# Reading an acetyltransferase interface, one side chain at a time

The surface this binder covers on its target, an acetyltransferase, is made mostly of strands and the loops around them. It mixes aromatic and aliphatic side chains with charged ones, and the 64-residue minibinder meets it with strands and loops of its own.

The target sequence: MSRPGAELRAVDEQIIAHVVANVREADRLEFEAIRGADVEQELRYAVEQSEEAFVLVSRGEPVVIFGCIRYDDRIGVPWMISTHAVTRHRAVFLQECRDQIERMRKRYAALINYTDARYEQALRWMQWLGFDMLDAVEYGVNGELFHPFTMRGELWAQH

The starting binder: MPGVKIVSEELNVEGLSEEGKKEKVEKALEETREEYKKKYEIVGHIFYVDERAILLVILLKLKQ

Folding the sequences together gives this model.
Amino acid sequence: MSRPGAELRAVDEQIIAHVVANVREADRLEFEAIRGADVEQELRYAVEQSEEAFVLVSRGEPVVIFGCIRYDDRIGVPWMISTHAVTRHRAVFLQECRDQIERMRKRYAALINYTDARYEQALRWMQWLGFDMLDAVEYGVNGELFHPFTMRGELWAQH
Amino acid sequence: MPGVKIVSEELNVEGLSEEGKKEKVEKALEETREEYKKKYEIVGHIFYVDERAILLVILLKLKQ
């Protein structure tokens, strides 16, 4: 259920440009740590690889792009990138994250990704959303530490 | 995702004791380690359990 003044929109070139220009520093560092590519290249890659990607717009402000890559028939890879607007729209952001995670859980046996160990707010968000957090590993291209996070999907429970 | 590989496996654990389930998970981890050891190391795993099966998800990283 969406909140008043909030909507999900398709990701287009104008949204990508806006998000790149307004990305939070922690999100930028996280995205750039993976391969060493700039955040725009990583964002375009993530959107291109995703089955679906949406931007949450709240009171006219793009807050976060949220997407999921189909790694295979069992595994979905949820990801997000937030703008500075997220601090003004926390309640709607967290609720939308829950709604999107619930949608993704219906499609996969498990949801898995990595979050930058330096991004303490994201770690708290992932725990609040119900993800299992694993010990940090050197996932980034320059040895940057990331915590894998996982969640059981509904598809695995089918018999 | 470069440098990262995910392997999942469903283990039939129907009728097994808790120790039997643990042994089956440990065996699966060792088999995966041996299969991928040329290029990969296991950096983590997680499992989900119901009454008949365990879904084991194994995270692999390219060796440096």

Every structure here is computed, and every verdict on binding is a prediction from the modelled interface, not a measurement. Each mutant makes one change to the running best, which begins as the starting binder.

## 1. Lys61Phe

The binder's Lys61, on its third strand, forms a salt bridge with the target's Glu138 and hydrogen bonds to its backbone. Does Lys61Phe improve predicted binding?

Yes, it does, and the change is kept. The ring lies against the target's Tyr114, Val137 and Tyr139. In this design, that packing seems to outweigh the lost polar contacts.

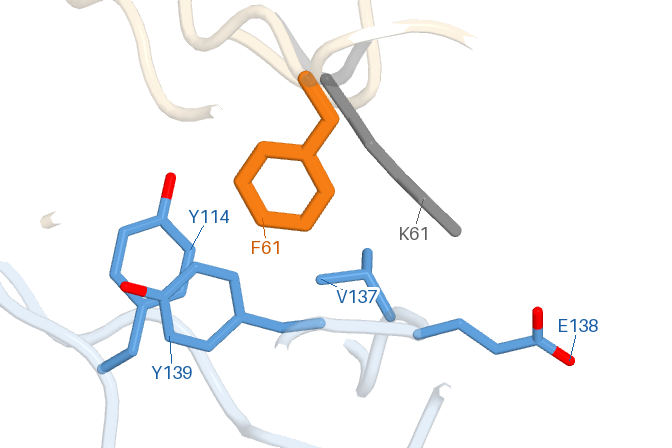
Lys61Phe, with the old side chain gray, the new one orange, and the target's Tyr114, Val137, Glu138 and Tyr139 blue. Here and below, any dashes link polar atoms that lie close in one sampled model; the text goes by what most predictions agree on, which may be fewer bonds.

## 2. Pro2Lys

Pro2, in the binder's opening loop, rests on the target's Ile34 and Arg35. Is modelled binding gained or reduced with Pro2Lys?

Neither; it is about the same, and proline stays. Lysine finds no lasting partner, which suggests that the proline's contacts contribute little.

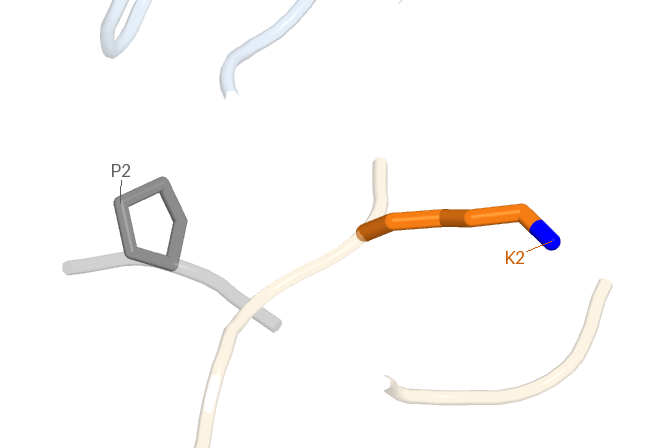
Pro2Lys, with the old binder laid onto the new pose and no target residue near enough to draw.

## 3. Glu10Phe

Glu10, on the binder's first strand, leans on the target's Trp156. Does Glu10Phe improve the modelled fit?

No, predicted binding is far worse, so glutamate stays. The mutant cannot be placed reliably on the target, leaving no contacts to explain the loss.

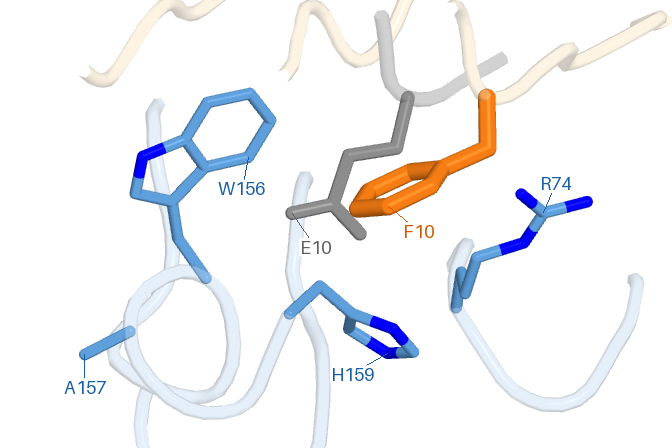
Glu10Phe beside the target's Arg74, Trp156, Ala157 and His159.

## 4. Phe61Trp

The binder's Phe61 touches the target's Tyr114, Val137 and Tyr139. Is Phe61Trp expected to out-bind the running best?

No, it roughly ties and is set aside. Tryptophan trades contact with Tyr114 for the target's Glu138, apparently an even exchange.

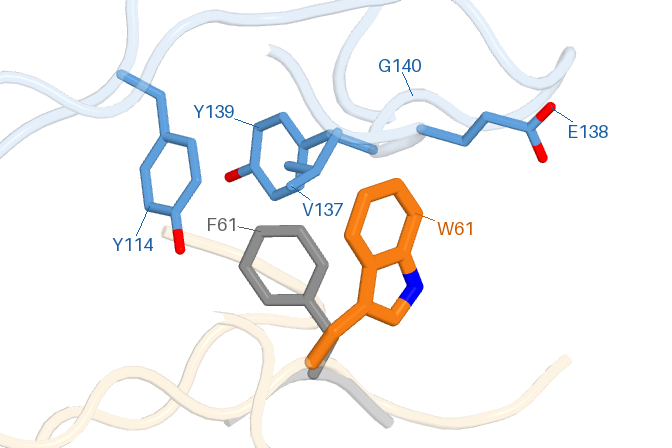
Phe61Trp among the target's Tyr114, Val137, Glu138 and Tyr139.

## 5. Ile6Val

Ile6, on the binder's first strand, nestles against the target's Tyr71, Ile75 and Ile112, and its backbone hydrogen bonds to Tyr71. How does Ile6Val fare?

It fares worse in the prediction and is dropped. Its placement is uncertain, but valine is a carbon shorter and probably fills this hydrophobic patch less well.

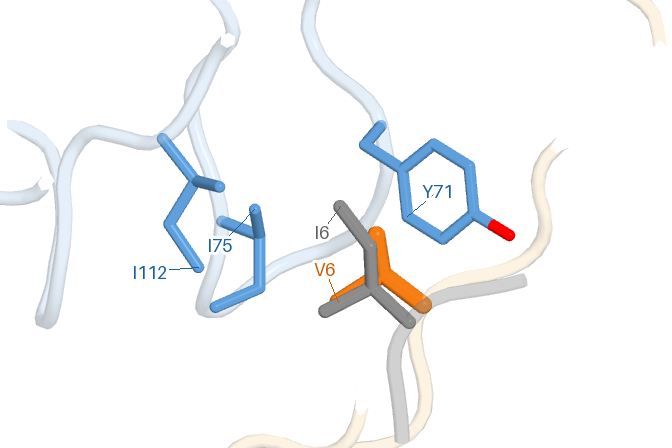
Ile6Val against the target's Tyr71, Ile75 and Ile112.

## 6. Ile6Arg

Ile6Arg replaces the same binder isoleucine, next to the target's Tyr71, Ile75 and Ile112. Does it weaken or strengthen predicted binding?

It weakens it greatly, and isoleucine remains. No dependable pose emerges. A long, charged side chain is likely a poor match for these largely nonpolar neighbours.

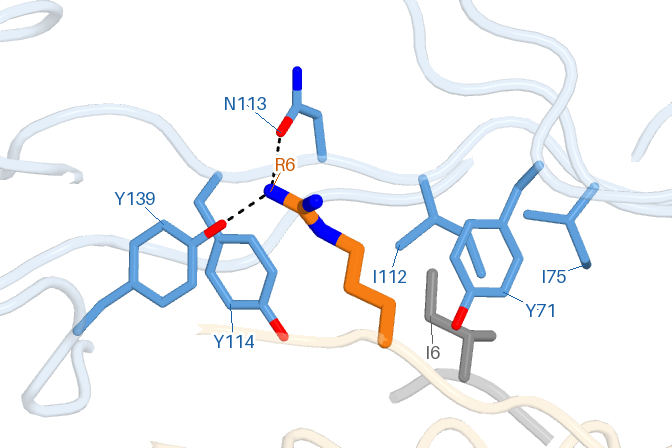
Ile6Arg with the target's Tyr71, Ile75, Ile112, Tyr114 and Tyr139.

## 7. Ile6Gly

Ile6Gly changes the binder's contact with the target's Tyr71, Ile75 and Ile112 again. Is predicted binding improved over the running best?

No, it declines sharply, and the change is discarded. The pose is again unreliable. Glycine has no side chain to cover the patch and may also loosen the strand.

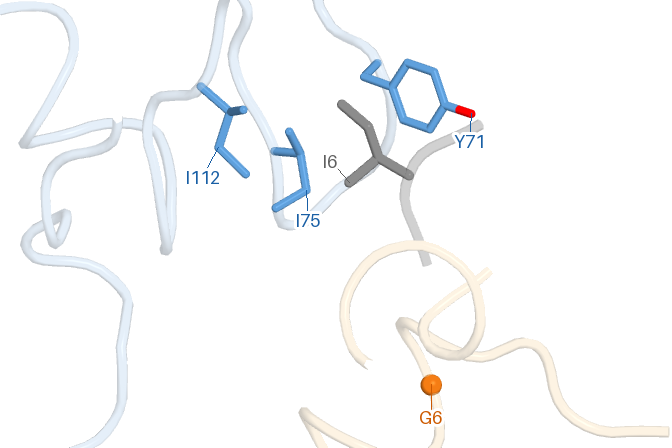
Ile6Gly laid onto the earlier design's pose, with the target's Tyr71, Ile75 and Ile112.

## 8. Val4His

Val4, on the binder's first strand, sits against the target's Tyr114 and Tyr139. Is computed binding gained or reduced with Val4His?

It is gained, making this the running best. Histidine touches the same tyrosines, and its flat, polar ring may suit them better. Elsewhere, the binder's Tyr48 adds a backbone hydrogen bond to the target's Trp156.

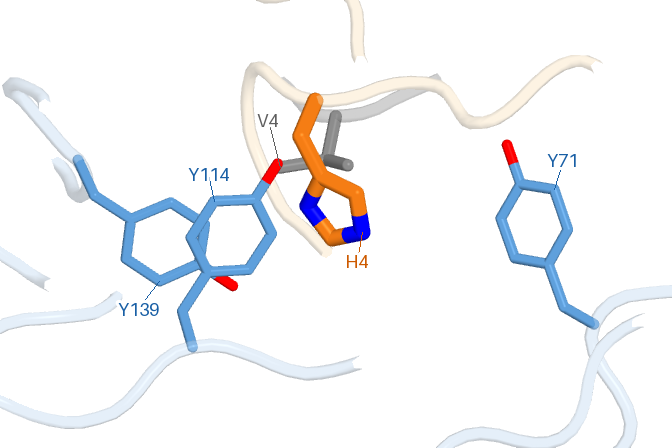
Val4His beside the target's Tyr71, Tyr114 and Tyr139.

## 9. Arg52Pro

Arg52, in the loop between the binder's second and third strands, has no consistent contact with the target. Does Arg52Pro improve the modelled fit?

No, predicted binding worsens greatly, so arginine stays. The mutant has no trustworthy pose, and contacts do not explain the result.

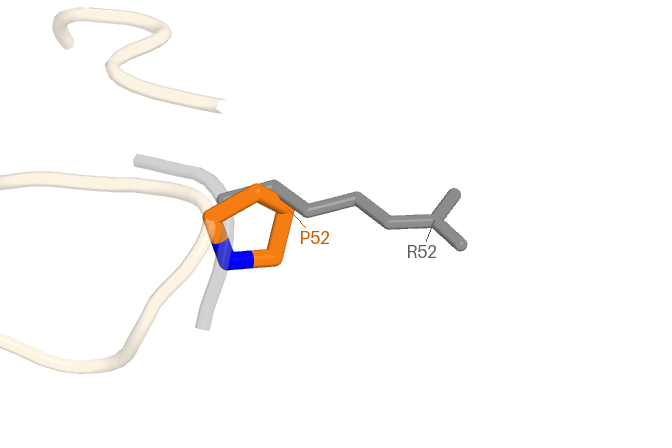
Arg52Pro, with no target residue close enough to show.

## 10. Ile46Gln

Ile46, on the binder's second strand, touches the target's Leu134 and Thr150. Can Ile46Gln out-bind the running best in the model?

Yes, by a wide predicted margin, and it is carried forward. Glutamine keeps only the Thr150 contact, but the binder's Tyr48 gains a hydrogen bond to the target's Asp132, and the binder's Glu10 gains one to the target's backbone at Ala157. Some other contacts are lost. A polar side chain may be more comfortable near Asp132, though the benefit could be indirect.

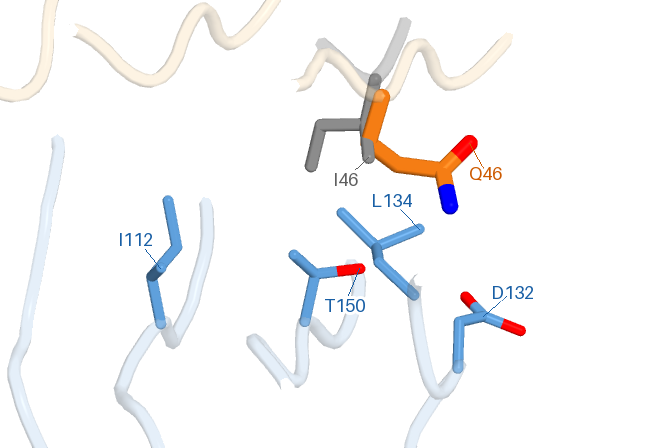
Ile46Gln among the target's Ile112, Asp132, Leu134 and Thr150.

## 11. Leu55Val

Leu55, on the binder's third strand, lies against the target's Ala109 and Trp156. How does Leu55Val compare with the running best?

It is predicted to fare far worse, so leucine stays. Its position on the target is unresolved, but the shorter valine may be unable to span these residues.

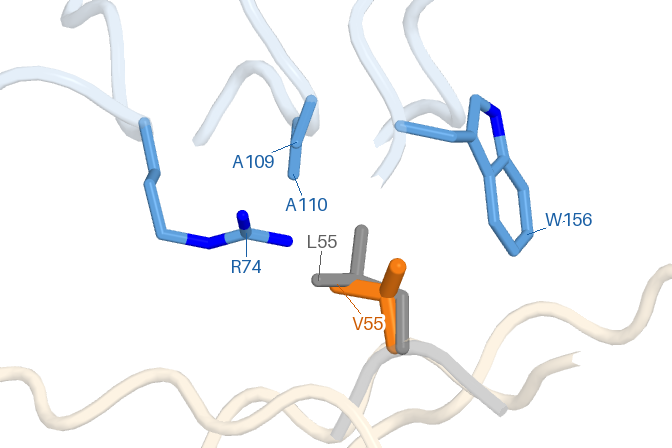
Leu55Val near the target's Arg74, Ala109, Ala110 and Trp156.

## 12. Tyr48Phe

Tyr48, on the binder's second strand, hydrogen bonds to the target's Asp132 and Thr150 and rests against Met151, Arg152 and Trp156. Does Tyr48Phe weaken or strengthen modelled binding?

It weakens it and is not kept. The ring retains its packing, but the hydroxyl's hydrogen bonds disappear. That is the likely cost, even though the binder's Gln46 now bonds to Asp132.

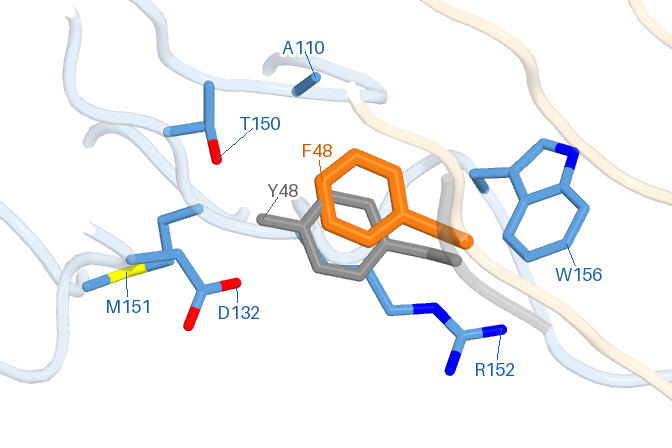
Tyr48Phe with the target's Asp132, Thr150, Met151, Arg152 and Trp156.

## 13. Gln46Leu

The binder's Gln46 rests on the target's Thr150. Does Gln46Leu improve predicted binding over the running best?

No, it declines steeply, and glutamine remains. Leucine still touches Thr150, so that contact cannot explain the gap. With both leucine and isoleucine far behind glutamine, polarity appears to matter here.

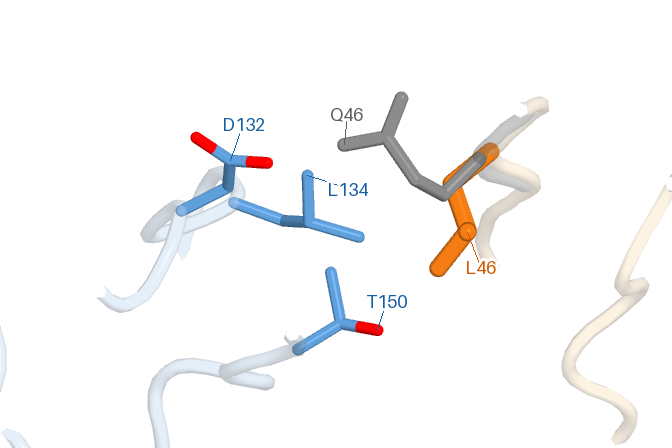
Gln46Leu beside the target's Asp132, Leu134 and Thr150.

## 14. Leu55Ile

The binder's Leu55 touches the target's Ala109 and Trp156. Is predicted binding gained or reduced with Leu55Ile?

It is much reduced, and the change is dropped. Isoleucine keeps Trp156 but loses Ala109. Like valine, it branches next to the backbone, which suggests that this spot needs leucine's shape as well as its hydrophobicity.

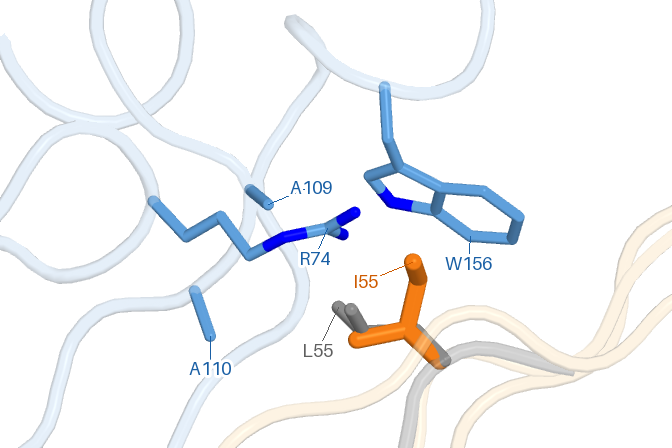
Leu55Ile near the target's Arg74, Ala109, Ala110 and Trp156.

## 15. Tyr48Trp

The binder's Tyr48 bonds to the target's Asp132 and Thr150 while touching Met151, Arg152 and Trp156. Does Tyr48Trp improve the modelled fit?

No, predicted binding is essentially unchanged, and tyrosine stays. Tryptophan loses those hydrogen bonds but adds packing against the target's Ala110 and Thr150, while the binder's Glu10 forms a salt bridge with the target's Arg74. These gains may supply compensation that phenylalanine lacks.

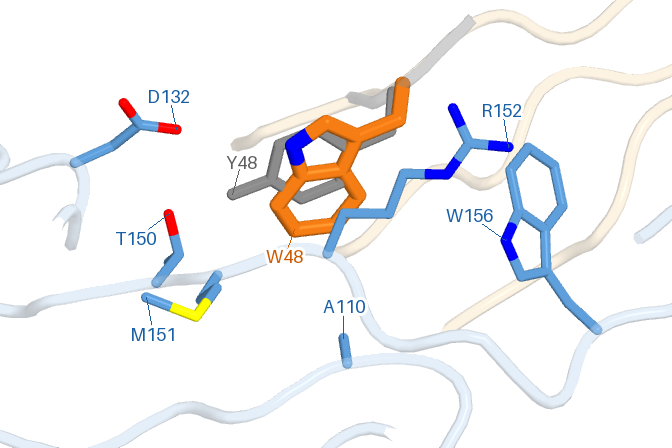
Tyr48Trp with the target's Ala110, Asp132, Thr150, Met151, Arg152 and Trp156.

## 16. Phe61Lys

The binder's Phe61 now touches the target's Tyr114 and Val137. Is Phe61Lys expected to out-bind the running best?

Yes, it is, and the change is kept. Lysine lies against the target's Glu138, and the binder's Met1 picks up the target's Val77. This reverses the first mutant's result, so the preference here seems to depend on the intervening changes at binder positions 4 and 46.

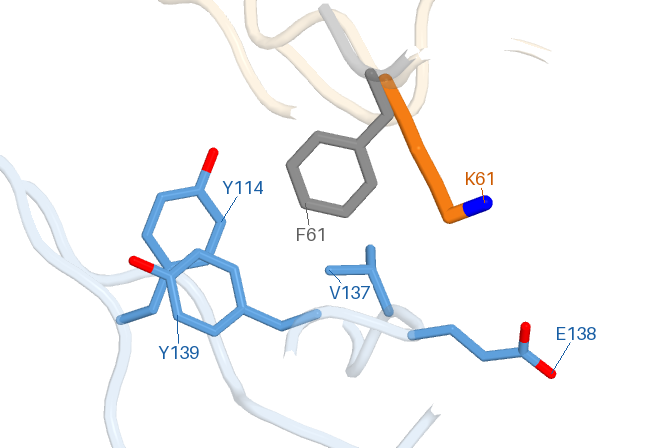
Phe61Lys among the target's Tyr114, Val137, Glu138 and Tyr139.

## 17. Glu9Gln

Glu9, on the binder's first strand, only grazes the target's Arg74. How does Glu9Gln fare against the running best?

It fares about equally in the prediction, so glutamate stays. Glutamine's contact is just as faint, suggesting that the charge matters little.

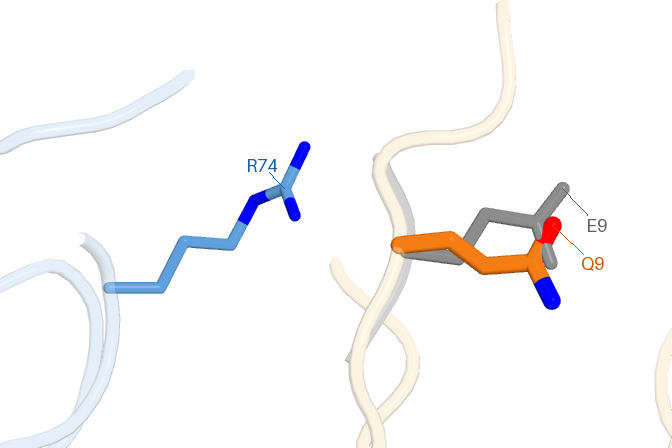
Glu9Gln near the target's Arg74.

## 18. Arg52Pro

The binder's loop residue Arg52 now rests against the target's His159. Does Arg52Pro weaken or strengthen predicted binding in this setting?

Neither; it holds about steady, and arginine stays. Proline brushes the target's Gln158, while the binder's Glu10 and Asp50 gain contacts. The same change is very costly in mutant 9, so its effect apparently depends on the surrounding design, for reasons the contacts leave unclear.

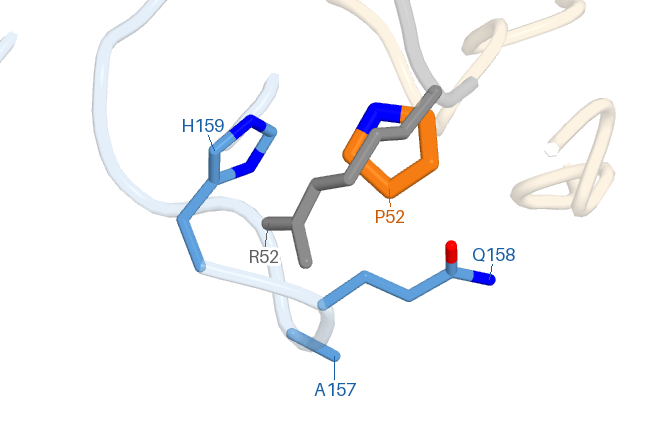
Arg52Pro beside the target's Ala157, Gln158 and His159.

## What this target wants

The best design overall is mutant 16: MPGHKIVSEELNVEGLSEEGKKEKVEKALEETREEYKKKYEIVGHQFYVDERAILLVILLKLKQ

It differs from the start only by Val4His and Ile46Gln. It is predicted to bind far better, and its interface is modelled with confidence.

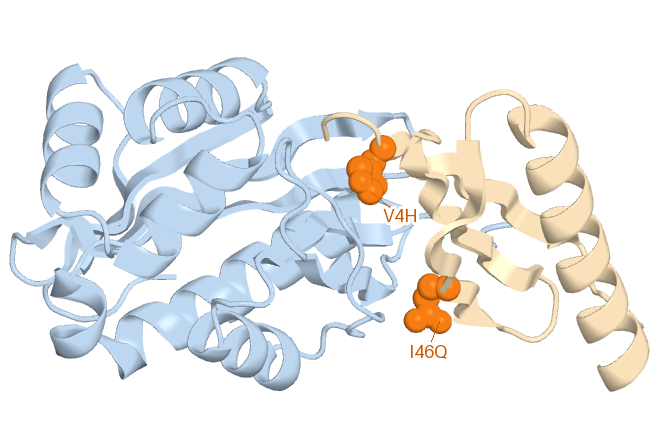
The whole final complex, with the target pale blue, the binder pale orange and the side chains that differ from the start as orange spheres.

The predictions favor closely fitted hydrophobic side chains at two binder positions: isoleucine at 6, against the target's Tyr71, Ile75 and Ile112, and leucine at 55, against its Ala109 and Trp156. Binder position 48 does best with an aromatic ring that offers something extra, either tyrosine's hydrogen bonds or tryptophan's broader packing.

They also favor histidine over valine at binder position 4, beside the target's Tyr114 and Tyr139, and strongly favor polar glutamine at 46, near its Asp132 and Thr150. Position 61 depends on context, with lysine preferred once His4 and Gln46 are both present. Positions 2 and 9 tolerate the changes tried.

On the binder, the predictions argue against shrinking or charging position 6, branching next to the backbone at 55, leucine or isoleucine at 46, and phenylalanine at 10 or 48. Proline at 52 is at best neutral and can be very costly.